# Reading a Nanobody Interface on a Lin1244/Lin1753 Domain Protein

## The surface under the binder

The binder, a nanobody, covers a patch where one face of a target helix meets neighbouring strands and loops. The target is a Lin1244/Lin1753 domain-containing protein from Bacteroidales. Every structure and every verdict here is computed; nothing has been measured in a laboratory.

Target sequence: MKKDAFYFPHDSNAKDDPKCVLLIDQLGCEGYGIYWILIEILREQPEYSYPIALLPSLAKRYGTTAKKFEDVIFKYCLFKIVDTSKGKYFYSNSLIDHICNQRNRLK

Starting nanobody sequence: QVQLQESGGGLVQAGGSLRLTCALSERTASPVILGWFRQPPGKEREFVASLLTWIGGTHYTDSVKGRFTISRDNAENTLYLQMNSLKTEDTAVYYCAAADSSEYERPEAYDYWGQGTQVTVSS

Structure prediction before any mutation:
């Protein structure tokens, strides 16, 4: 087990990404923390995607507002919304691409 | 890895329908995204629709929402584009494409392309 420094899967230049710079400028460290919480949650999902309808419950679990979660998901172009037969889901391009690269490398 | 061949194009009157078919000759892992693009006369190739294979979700360019439907037959390795309520502005060469990344809108993100099928909508 190893948790010494913050380790998380993201683009190698995430801190320099204008979308992340804007997020930090407007929502501070809490916004950036919410971003990585969302990435970790998506990583745990079988399809690496999560229902928009469950955001209020999710925000309550992490002690913040549904609005802050929604702002991070909708306002900074860090996530994409997709229509599925089960409703609207969000996902992260960087996470999906990372997972696909891992699978292609192992094959 | 993936070879793509479009079919089903042709001449149709405005208000009509066409179904485009893209046969995928798959030999290895499934692509991350499947998409349709079009190139109108004298213009650059533009995004039409995509299917995100990991979740079965779809994206459409605004001008075709409600009129076009992207779908896939998993058993036949075939991608479809059902085009209803066709307009003269839909005249273009239509291309199917596939990518091993999740960027669905930019043609540069797609690794594999078909040769195209002409769709012509007359008024």
């Amino acid at each position: 087990m190893k948790k010494d420094a913050f380790y998380f899967p993201h683009d190698s230049n995430a801190k320099d990404d204008p979308k992340c710079v804007l997020l930090i400028d407007q929502l501070g460290c809490e916004g950036y923390g919410i971003y990585w919480i969302l990435i970790e949650i998506l990583r745990e999902q079988p399809e690496y995607s999560y229902p928009i309808a469950l955001l209020p419950s999710l925000a309550k679990r992490y002690g913040t507002t549904a609005k802050k979660f929604e702002d991070v998901i909708f306002k900074y172009c860090l996530f994409k919304i997709v229509d599925t037969s089960k409703g609207k889901y969000f996902y992260s391009n960087s996470l999906i691409d990372h997972i696909c690269n891992q699978r292609n490398r192992l094959k | 890895q993936v070879q793509l061949q479009e079919s089903g194009g042709g001449l149709v009157q405005a208000g009509g329908s066409l179904r485009l078919t893209c046969a995928l000759s798959e030999r290895t892992a499934s692509p991350v995204i499947l998409g349709w693009f079009r190139q109108p006369p004298g213009k650059e190739r533009e995004f039409v629709a995509s299917l995100l294979t990991w979740i079965g979700g779809t994206h459409y360019t605004d001008s075709v929402k409600g009129r076009f439907t992207i779908s896939r037959d998993n058993a036949e390795n075939t991608l479809y584009l059902q085009m209803n309520s066709l307009k003269t502005e839909d005249t273009a060469v239509y291309y199917c494409a596939a990518a091993d990344s999740s960027e669905y809108e930019r043609p540069e993100a797609y690794d594999y392309w078909g040769q195209g099928t002409q769709v012509t909508v007359s008024s």

Residues are numbered sequentially along each chain, not by an antibody scheme. The target's helix offers greasy I96, I99 and C100 beside polar N93, acidic D97 and basic R103. Its strands add K80, V82, D83 and Y91, and its loops add E47, Y48, S49 and T84. In the starting design, the binder's V32 in CDR1 rests on C100. CDR2 reaches the strands and loops, and S102 in CDR3 meets the helix. Each variant below changes the working design, which is replaced only when a variant is predicted to be better.

## Tryptophan 54 and the CDR3 loop

Q: The first variant is A29Y/W54M/Y104V. The binder's W54, in CDR2, hydrogen-bonds through its side chain to the backbone of the target's E47 and to S49, and packs against Y91 and I96. A29 has no steady contact, and Y104 only grazes Y91. Does the variant disrupt the binder's association with the target?

A: Yes, association is predicted to be heavily disrupted, and the working design stays as it was. The model finds no reliable placement for the variant, so there are no new contacts to read. Methionine lacks tryptophan's broad ring and polar N-H, a likely part of the loss, though the three mutations are not separated.

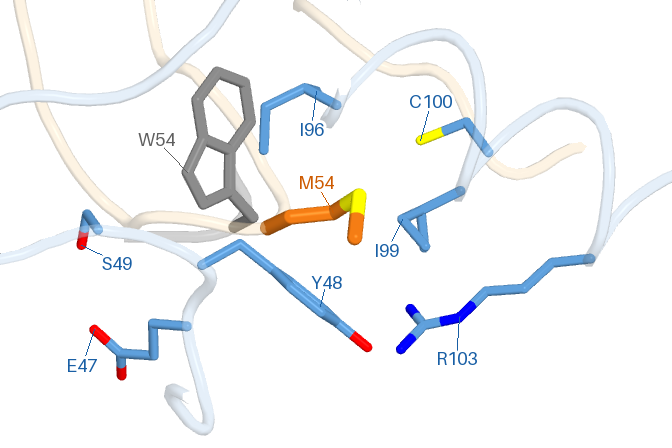
W54M, with the old side chain in gray, the new one in orange and target residues E47, Y48, S49, I96, I99, C100 and R103 in blue. The close-ups each come from a single predicted structure, whose polar contacts are dashed; the description keeps to bonds found in a majority of the models.

Q: Next comes W54L/S102M. W54 has the contacts just described. S102, in CDR3, hydrogen-bonds to the target's N93 and D97 through both backbone and side chain, and packs on I96. What do these mutations do to the binder's affinity for the target?

A: They are predicted to lower it greatly, so the working design is unchanged. Again the modelled complex cannot be placed with confidence. At 102, methionine probably sets greasy bulk beside polar N93 and D97, but W54L may matter as much.

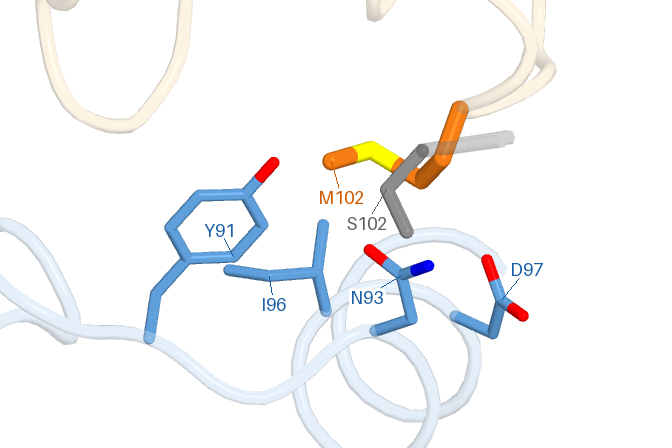
S102M near target residues Y91, N93, I96 and D97.

Q: D100Y/E103L changes two acidic CDR3 residues. The binder's D100 makes slight contact with the target's C100 and N104, and its E103 brushes N93. In the computational model, does the pair tighten or loosen the complex?

A: It loosens the modelled complex, plainly rather than drastically, and is not carried forward. Y100 has no steady contact and L103 still only brushes N93, while the binder's E105 gains a salt bridge with K80. These contacts do not explain the weaker prediction.

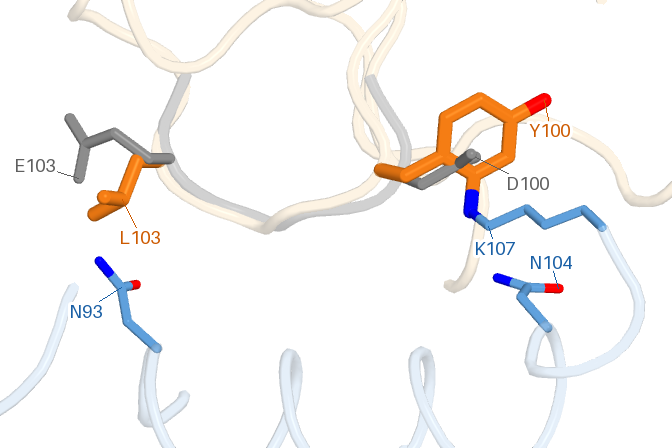
D100Y and E103L near target residues N93, N104 and K107.

## Where CDR1 meets the helix and CDR2 meets the strands

Q: V32W/I55L/H59V touches two loops. V32 packs on the target's C100, I55 on T84 and Y89, and H59 on V82. How would you rate the variant as a modification to the binder's binding?

A: Beneficial, most likely, by a plain margin in the prediction; all three mutations enter the working design. W32 now spreads over Y48, I96, I99, C100 and R103. L55 shifts to V82, and V59 stays there. W54 loses its bond to S49, and the binder's E103 comes near D97, a like charge. The wide aromatic surface of W32 probably suits the greasy helix face, but the three mutations are not tested apart.

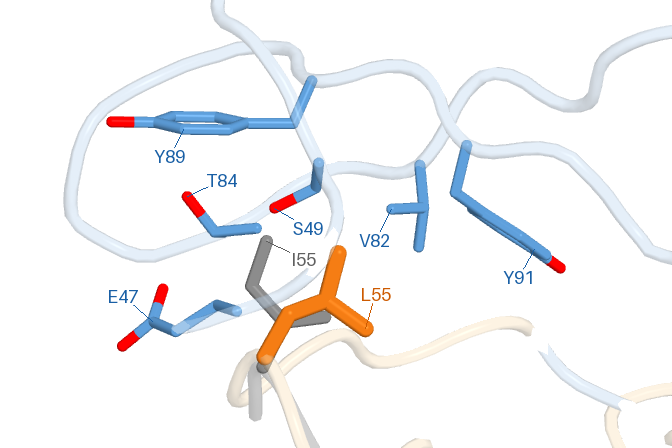
I55L near target residues E47, S49, V82, T84, Y89 and Y91.

Q: W54V/T58Y returns to CDR2. W54 still bonds to the backbone of E47 and packs on Y91 and I96, while T58 pairs backbone to backbone with the target's D83. Does the variant help or hurt?

A: It hurts, and the predicted loss is large; neither mutation is kept. No trustworthy pose remains to show where V54 and Y58 go. Valine is probably too small to replace tryptophan's surface, although T58Y could contribute.

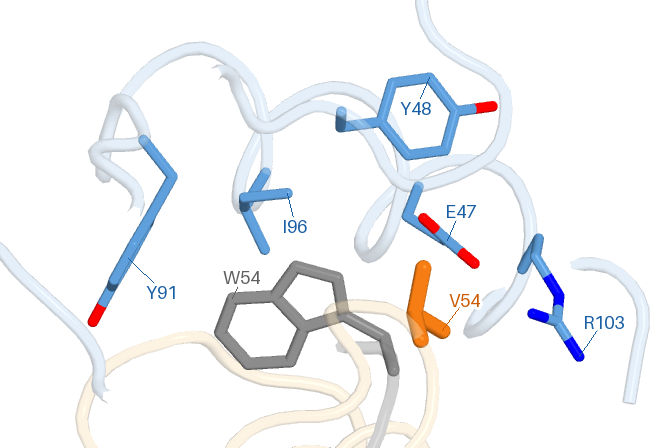
W54V near target residues E47, Y48, Y91, I96 and R103.

Q: G57S/S102G adds a hydroxyl in CDR2 and removes one in CDR3. G57 lightly touches the target's V82, D83 and T84. S102 has its hydrogen bonds to N93 and D97 and packs on N93 and I96. Is binding better after the change, or not?

A: Better, yes, by a plain predicted margin, and both mutations are carried forward. The side chain of S57 bonds to the backbone of D83, and the backbone of G102 bonds to Y91 and N93. L55 moves from V82 to Y91, and T58 loses its pairing with D83. The binder's E103 leaves D97, forms a salt bridge with K80 and bonds to N93 through its backbone. That exchange of like charge for opposite charge may help, but neither mutation can be credited alone.

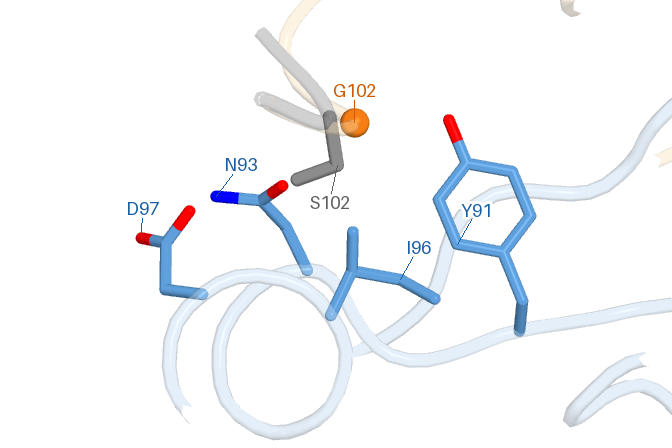
S102G near target residues Y91, N93, I96 and D97.

## The two tryptophans and their neighbours

Q: W32L/W54L replaces both tryptophans in the working design. W32 covers Y48, I96, I99, C100 and R103. W54 bonds to the backbone of E47 and packs on E47, Y91 and I96. Does the double mutation disrupt association with the target?

A: Yes, the prediction is a severe disruption, and the working design keeps both tryptophans. The variant has no dependable modelled pose. Leucine is greasy but much smaller and not aromatic, which likely leaves the surface poorly covered; which site costs more is unknown.

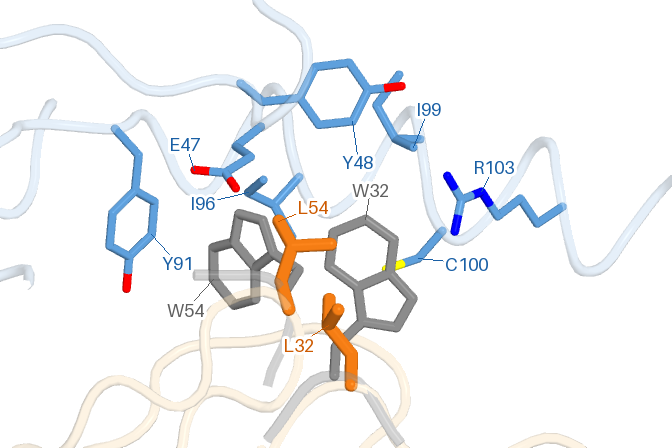
W32L and W54L, laid onto the earlier design's pose, near target residues E47, Y48, Y91, I96, I99, C100 and R103.

Q: L52P/L55I alters two CDR2 leucines, both packed on the target's Y91. What does it do to the binder's affinity for the target?

A: It is expected to lower affinity sharply, so both leucines stay. The contacts of P52 and I55 cannot be read, for want of a confident structure. Proline's rigid ring may not suit the loop, but L55I is not ruled out as a cause.

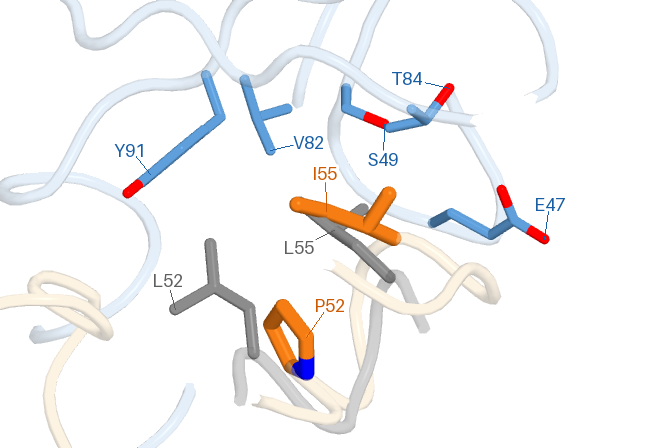
L55I and L52P near target residues E47, S49, V82, T84 and Y91.

Q: W32F/G102A/D111A makes three side chains different at once. W32 spans the helix face from Y48 to R103, the backbone of G102 bonds to Y91 and N93, and the binder's D111 has no steady contact. Does the variant tighten or loosen the modelled complex?

A: It loosens the complex by a wide margin in the model, and none of the mutations is adopted. The interface is not resolved well enough to list new contacts. Phenylalanine is aromatic but smaller than tryptophan, so it may cover less of the helix; the other two changes remain possible contributors.

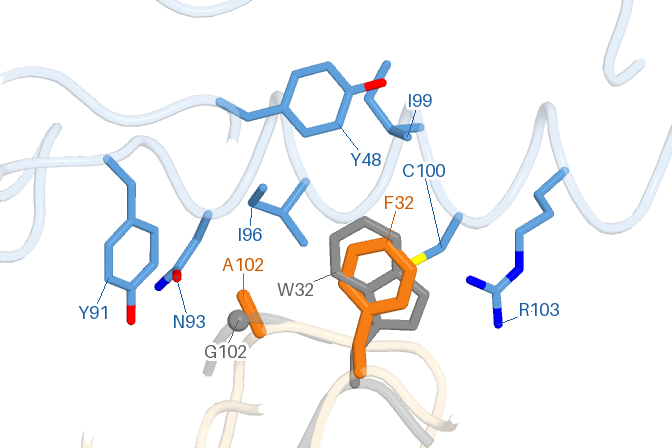
W32F and G102A near target residues Y48, Y91, N93, I96, I99, C100 and R103.

Q: L55G/G102W/Y104F spans CDR2 and CDR3. L55 packs on the target's Y91, the backbone of G102 bonds to Y91 and N93, and the binder's Y104 now packs on K80. How does this rate as a modification to binding?

A: Harmful, most likely, with a large predicted loss; the working design stands. The model offers no firm position for the new residues. Tryptophan is very bulky for a site held by glycine, a plausible problem, but the trio cannot be untangled.

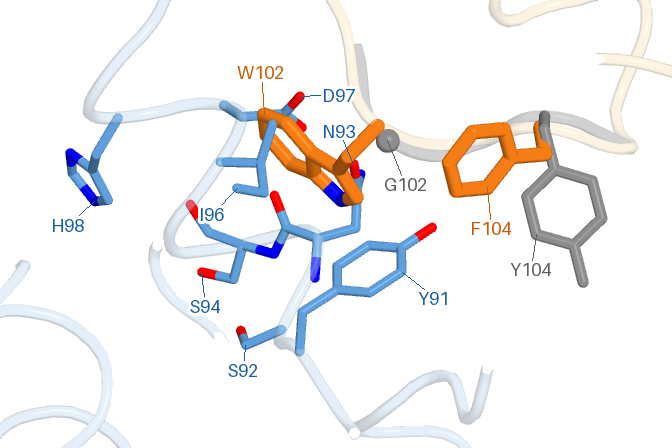
G102W and Y104F, laid onto the earlier design's pose, near target residues Y91, S92, N93, S94, I96, D97 and H98.

Q: W54K/V59W puts a charge at one CDR2 site and a large ring at another. W54 bonds to the backbone of E47 and packs on E47, Y91 and I96; V59 only skims V82. Does this help or hurt?

A: It hurts, and badly, according to the prediction, so W54 and V59 remain. Contacts after the change are too uncertain to describe. Lysine has a positive charge but no aromatic surface for Y91 and I96, a likely weakness, while V59W may add its own cost.

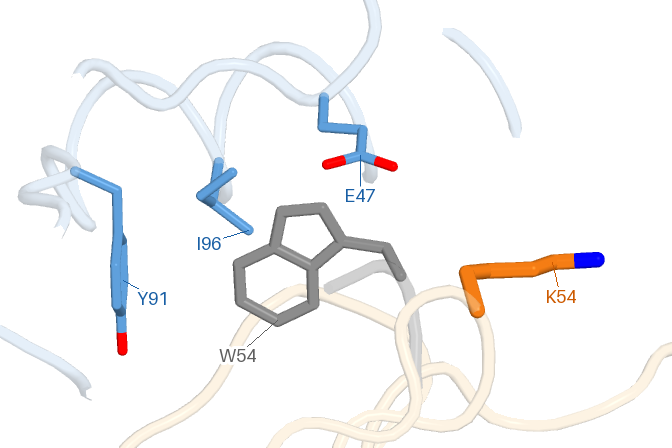
W54K, laid onto the earlier design's pose, near target residues E47, Y91 and I96.

## The helix face, from CDR1 to CDR3

Q: W32Y/G102S keeps an aromatic ring in CDR1 and restores the serine in CDR3. W32 packs on Y48, I96, I99, C100 and R103, and the backbone of G102 bonds to Y91 and N93. Is binding better afterwards, or not?

A: Not. It is predicted to be far worse, and the working design is retained. Y32 keeps I96, C100 and R103 but loses Y48 and I99. S102 regains bonds to N93 and D97, and the binder's D100 forms a salt bridge with R103. Against that, E103 loses both its salt bridge with K80 and its backbone bond to N93. The narrower reach of tyrosine may contribute, yet the contacts do not fully explain so large a drop.

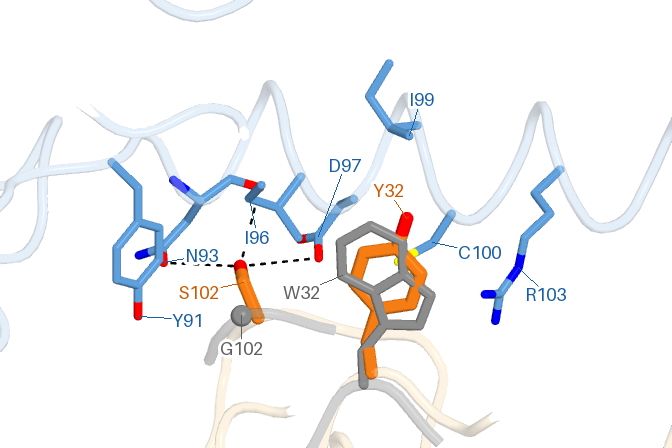
G102S and W32Y near target residues Y91, N93, I96, D97, I99, C100 and R103.

Q: W32F/W54I replaces one tryptophan with a smaller ring and the other with a branched aliphatic chain. W32 covers the helix face, and W54 holds E47, Y91 and I96. Does the pair disrupt association?

A: Yes, a major disruption is predicted, and neither mutation is taken up. The modelled arrangement is not reliable enough to give new contacts. Both replacements offer less surface than tryptophan, the probable common thread, but the shares of blame are unknown.

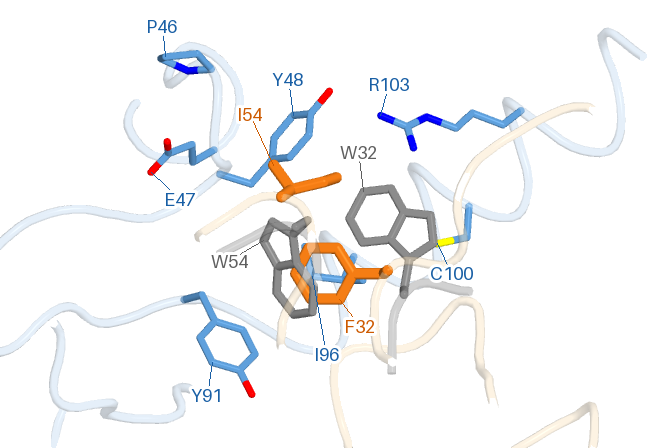
W32F and W54I near target residues P46, E47, Y48, Y91, I96, C100 and R103.

Q: W32I/S57G removes the CDR1 ring and the CDR2 hydroxyl. W32 has its five helix-side and loop contacts, and the side chain of S57 bonds to the backbone of D83. What happens to the binder's affinity for the target?

A: The model lowers it greatly, so W32 and S57 are kept. I32 reaches only the target's C100, and G57 merely grazes D83 and T84. L55 loses Y91 and the binder's D100 loses C100. T58 pairs with D83 again, V59 packs on V82 and S101 bonds to D97, but these gains do not rescue the prediction. Isoleucine's smaller surface is a likely factor, not an isolated one.

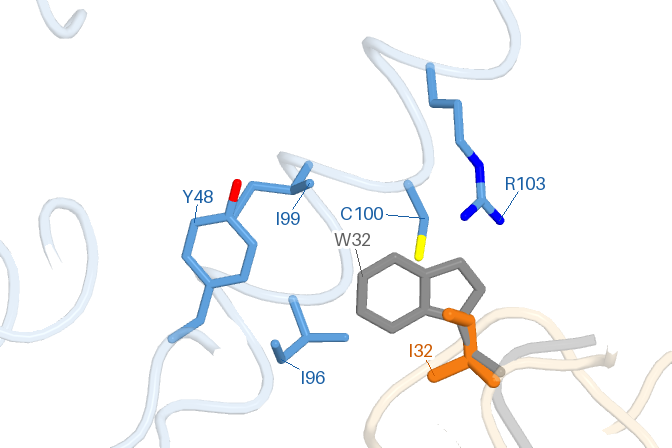
W32I near target residues Y48, I96, I99, C100 and R103.

Q: S57D/G102L adds an acid in CDR2 and a greasy side chain in CDR3. S57 bonds to the backbone of D83; G102 bonds through its own backbone to Y91 and N93. Does the computed complex become tighter or looser?

A: Much looser, in the computed comparison, and the working design does not change. Neither new residue has a contact that can be trusted. An acid close to the target's acidic D83 may be repelled, though G102L could equally be responsible.

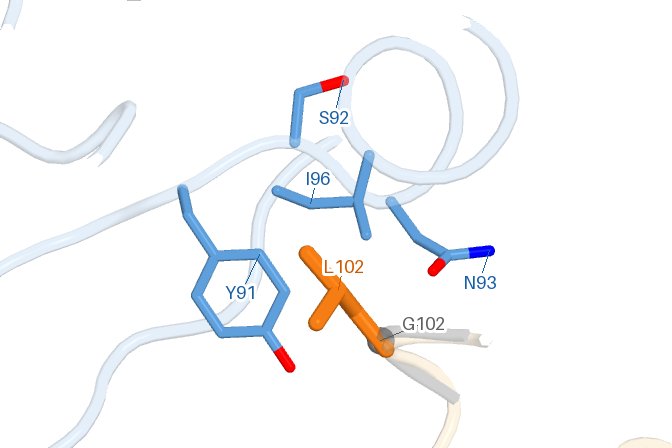
G102L, laid onto the earlier design's pose, near target residues Y91, S92, N93 and I96.

Q: D100S/S101N/G102I rewrites three neighbours in CDR3. The binder's D100 packs on the target's C100, S101 lightly touches N93, I96, D97 and C100, and the backbone of G102 bonds to Y91 and N93. How does the variant rate?

A: Harmful, most likely, and strongly so in the prediction; all three original residues stay. No settled pose shows what replaces their contacts. Isoleucine's greasy bulk may sit poorly near polar N93, but its two companions cannot be cleared.

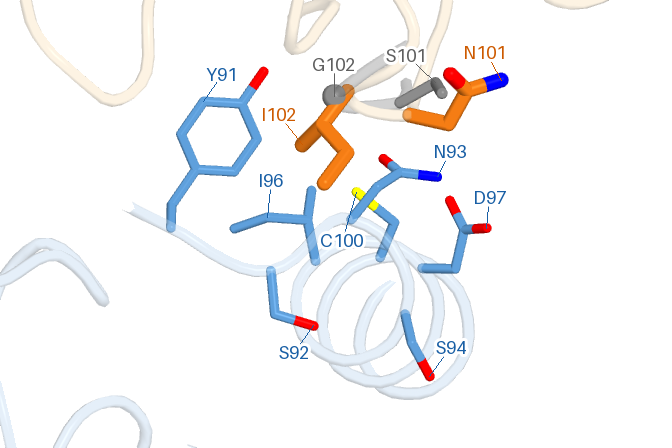
G102I and S101N, laid onto the earlier design's pose, near target residues Y91, S92, N93, S94, I96, D97 and C100.

## The assembled interface

The best design overall is the one carrying V32W, I55L, G57S, H59V and S102G. It is predicted to be far better than the starting design, with moderate confidence in its modelled interface.

Final nanobody sequence: QVQLQESGGGLVQAGGSLRLTCALSERTASPWILGWFRQPPGKEREFVASLLTWLGSTVYTDSVKGRFTISRDNAENTLYLQMNSLKTEDTAVYYCAAADSGEYERPEAYDYWGQGTQVTVSS

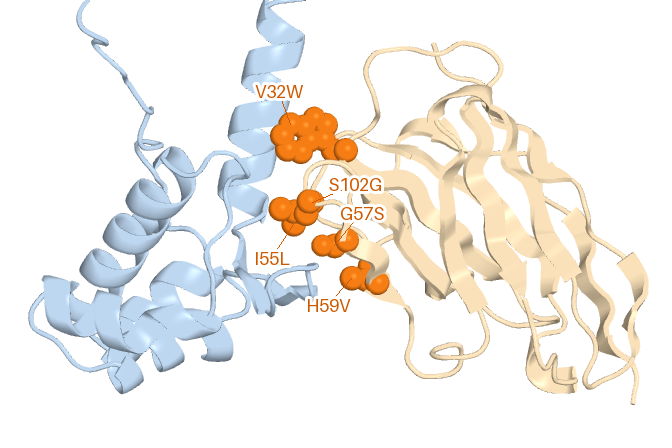
The whole final complex, with the target in pale blue, the binder in pale orange and the side chains that differ from the start as orange spheres.

## What this target wants from a binder

The predictions favor a large aromatic side chain at each of two positions. At 32, tryptophan covers the target's Y48, I96, I99, C100 and R103; variants with phenylalanine, tyrosine, leucine or isoleucine there all fare far worse. At 54, tryptophan joins the backbone of E47 to the greasy surface of Y91 and I96, and methionine, leucine, valine, isoleucine and lysine all appear in heavily weakened variants. Every one of these replacements has company, so the pattern is suggestive rather than proven.

At 102, the predictions favor glycine, whose backbone bonds to Y91 and N93. Bulky methionine, tryptophan, leucine and isoleucine are best avoided, and alanine and serine also appear in losing combinations. Serine at 57 suits the backbone of D83, while glycine or an acid there looks less promising. Leucines at 52 and 55 suit Y91; proline at 52, and isoleucine or glycine at 55, come with large predicted losses. Small, greasy valine is the favored choice at 59, where tryptophan appears only in a losing pair.

Charge deserves care as well. An acid at 103 can pair with the target's K80, but should stay clear of D97. The binder's D100 and Y104 are also best left alone, since no variant that changes either is predicted to improve binding, though neither is tested by itself.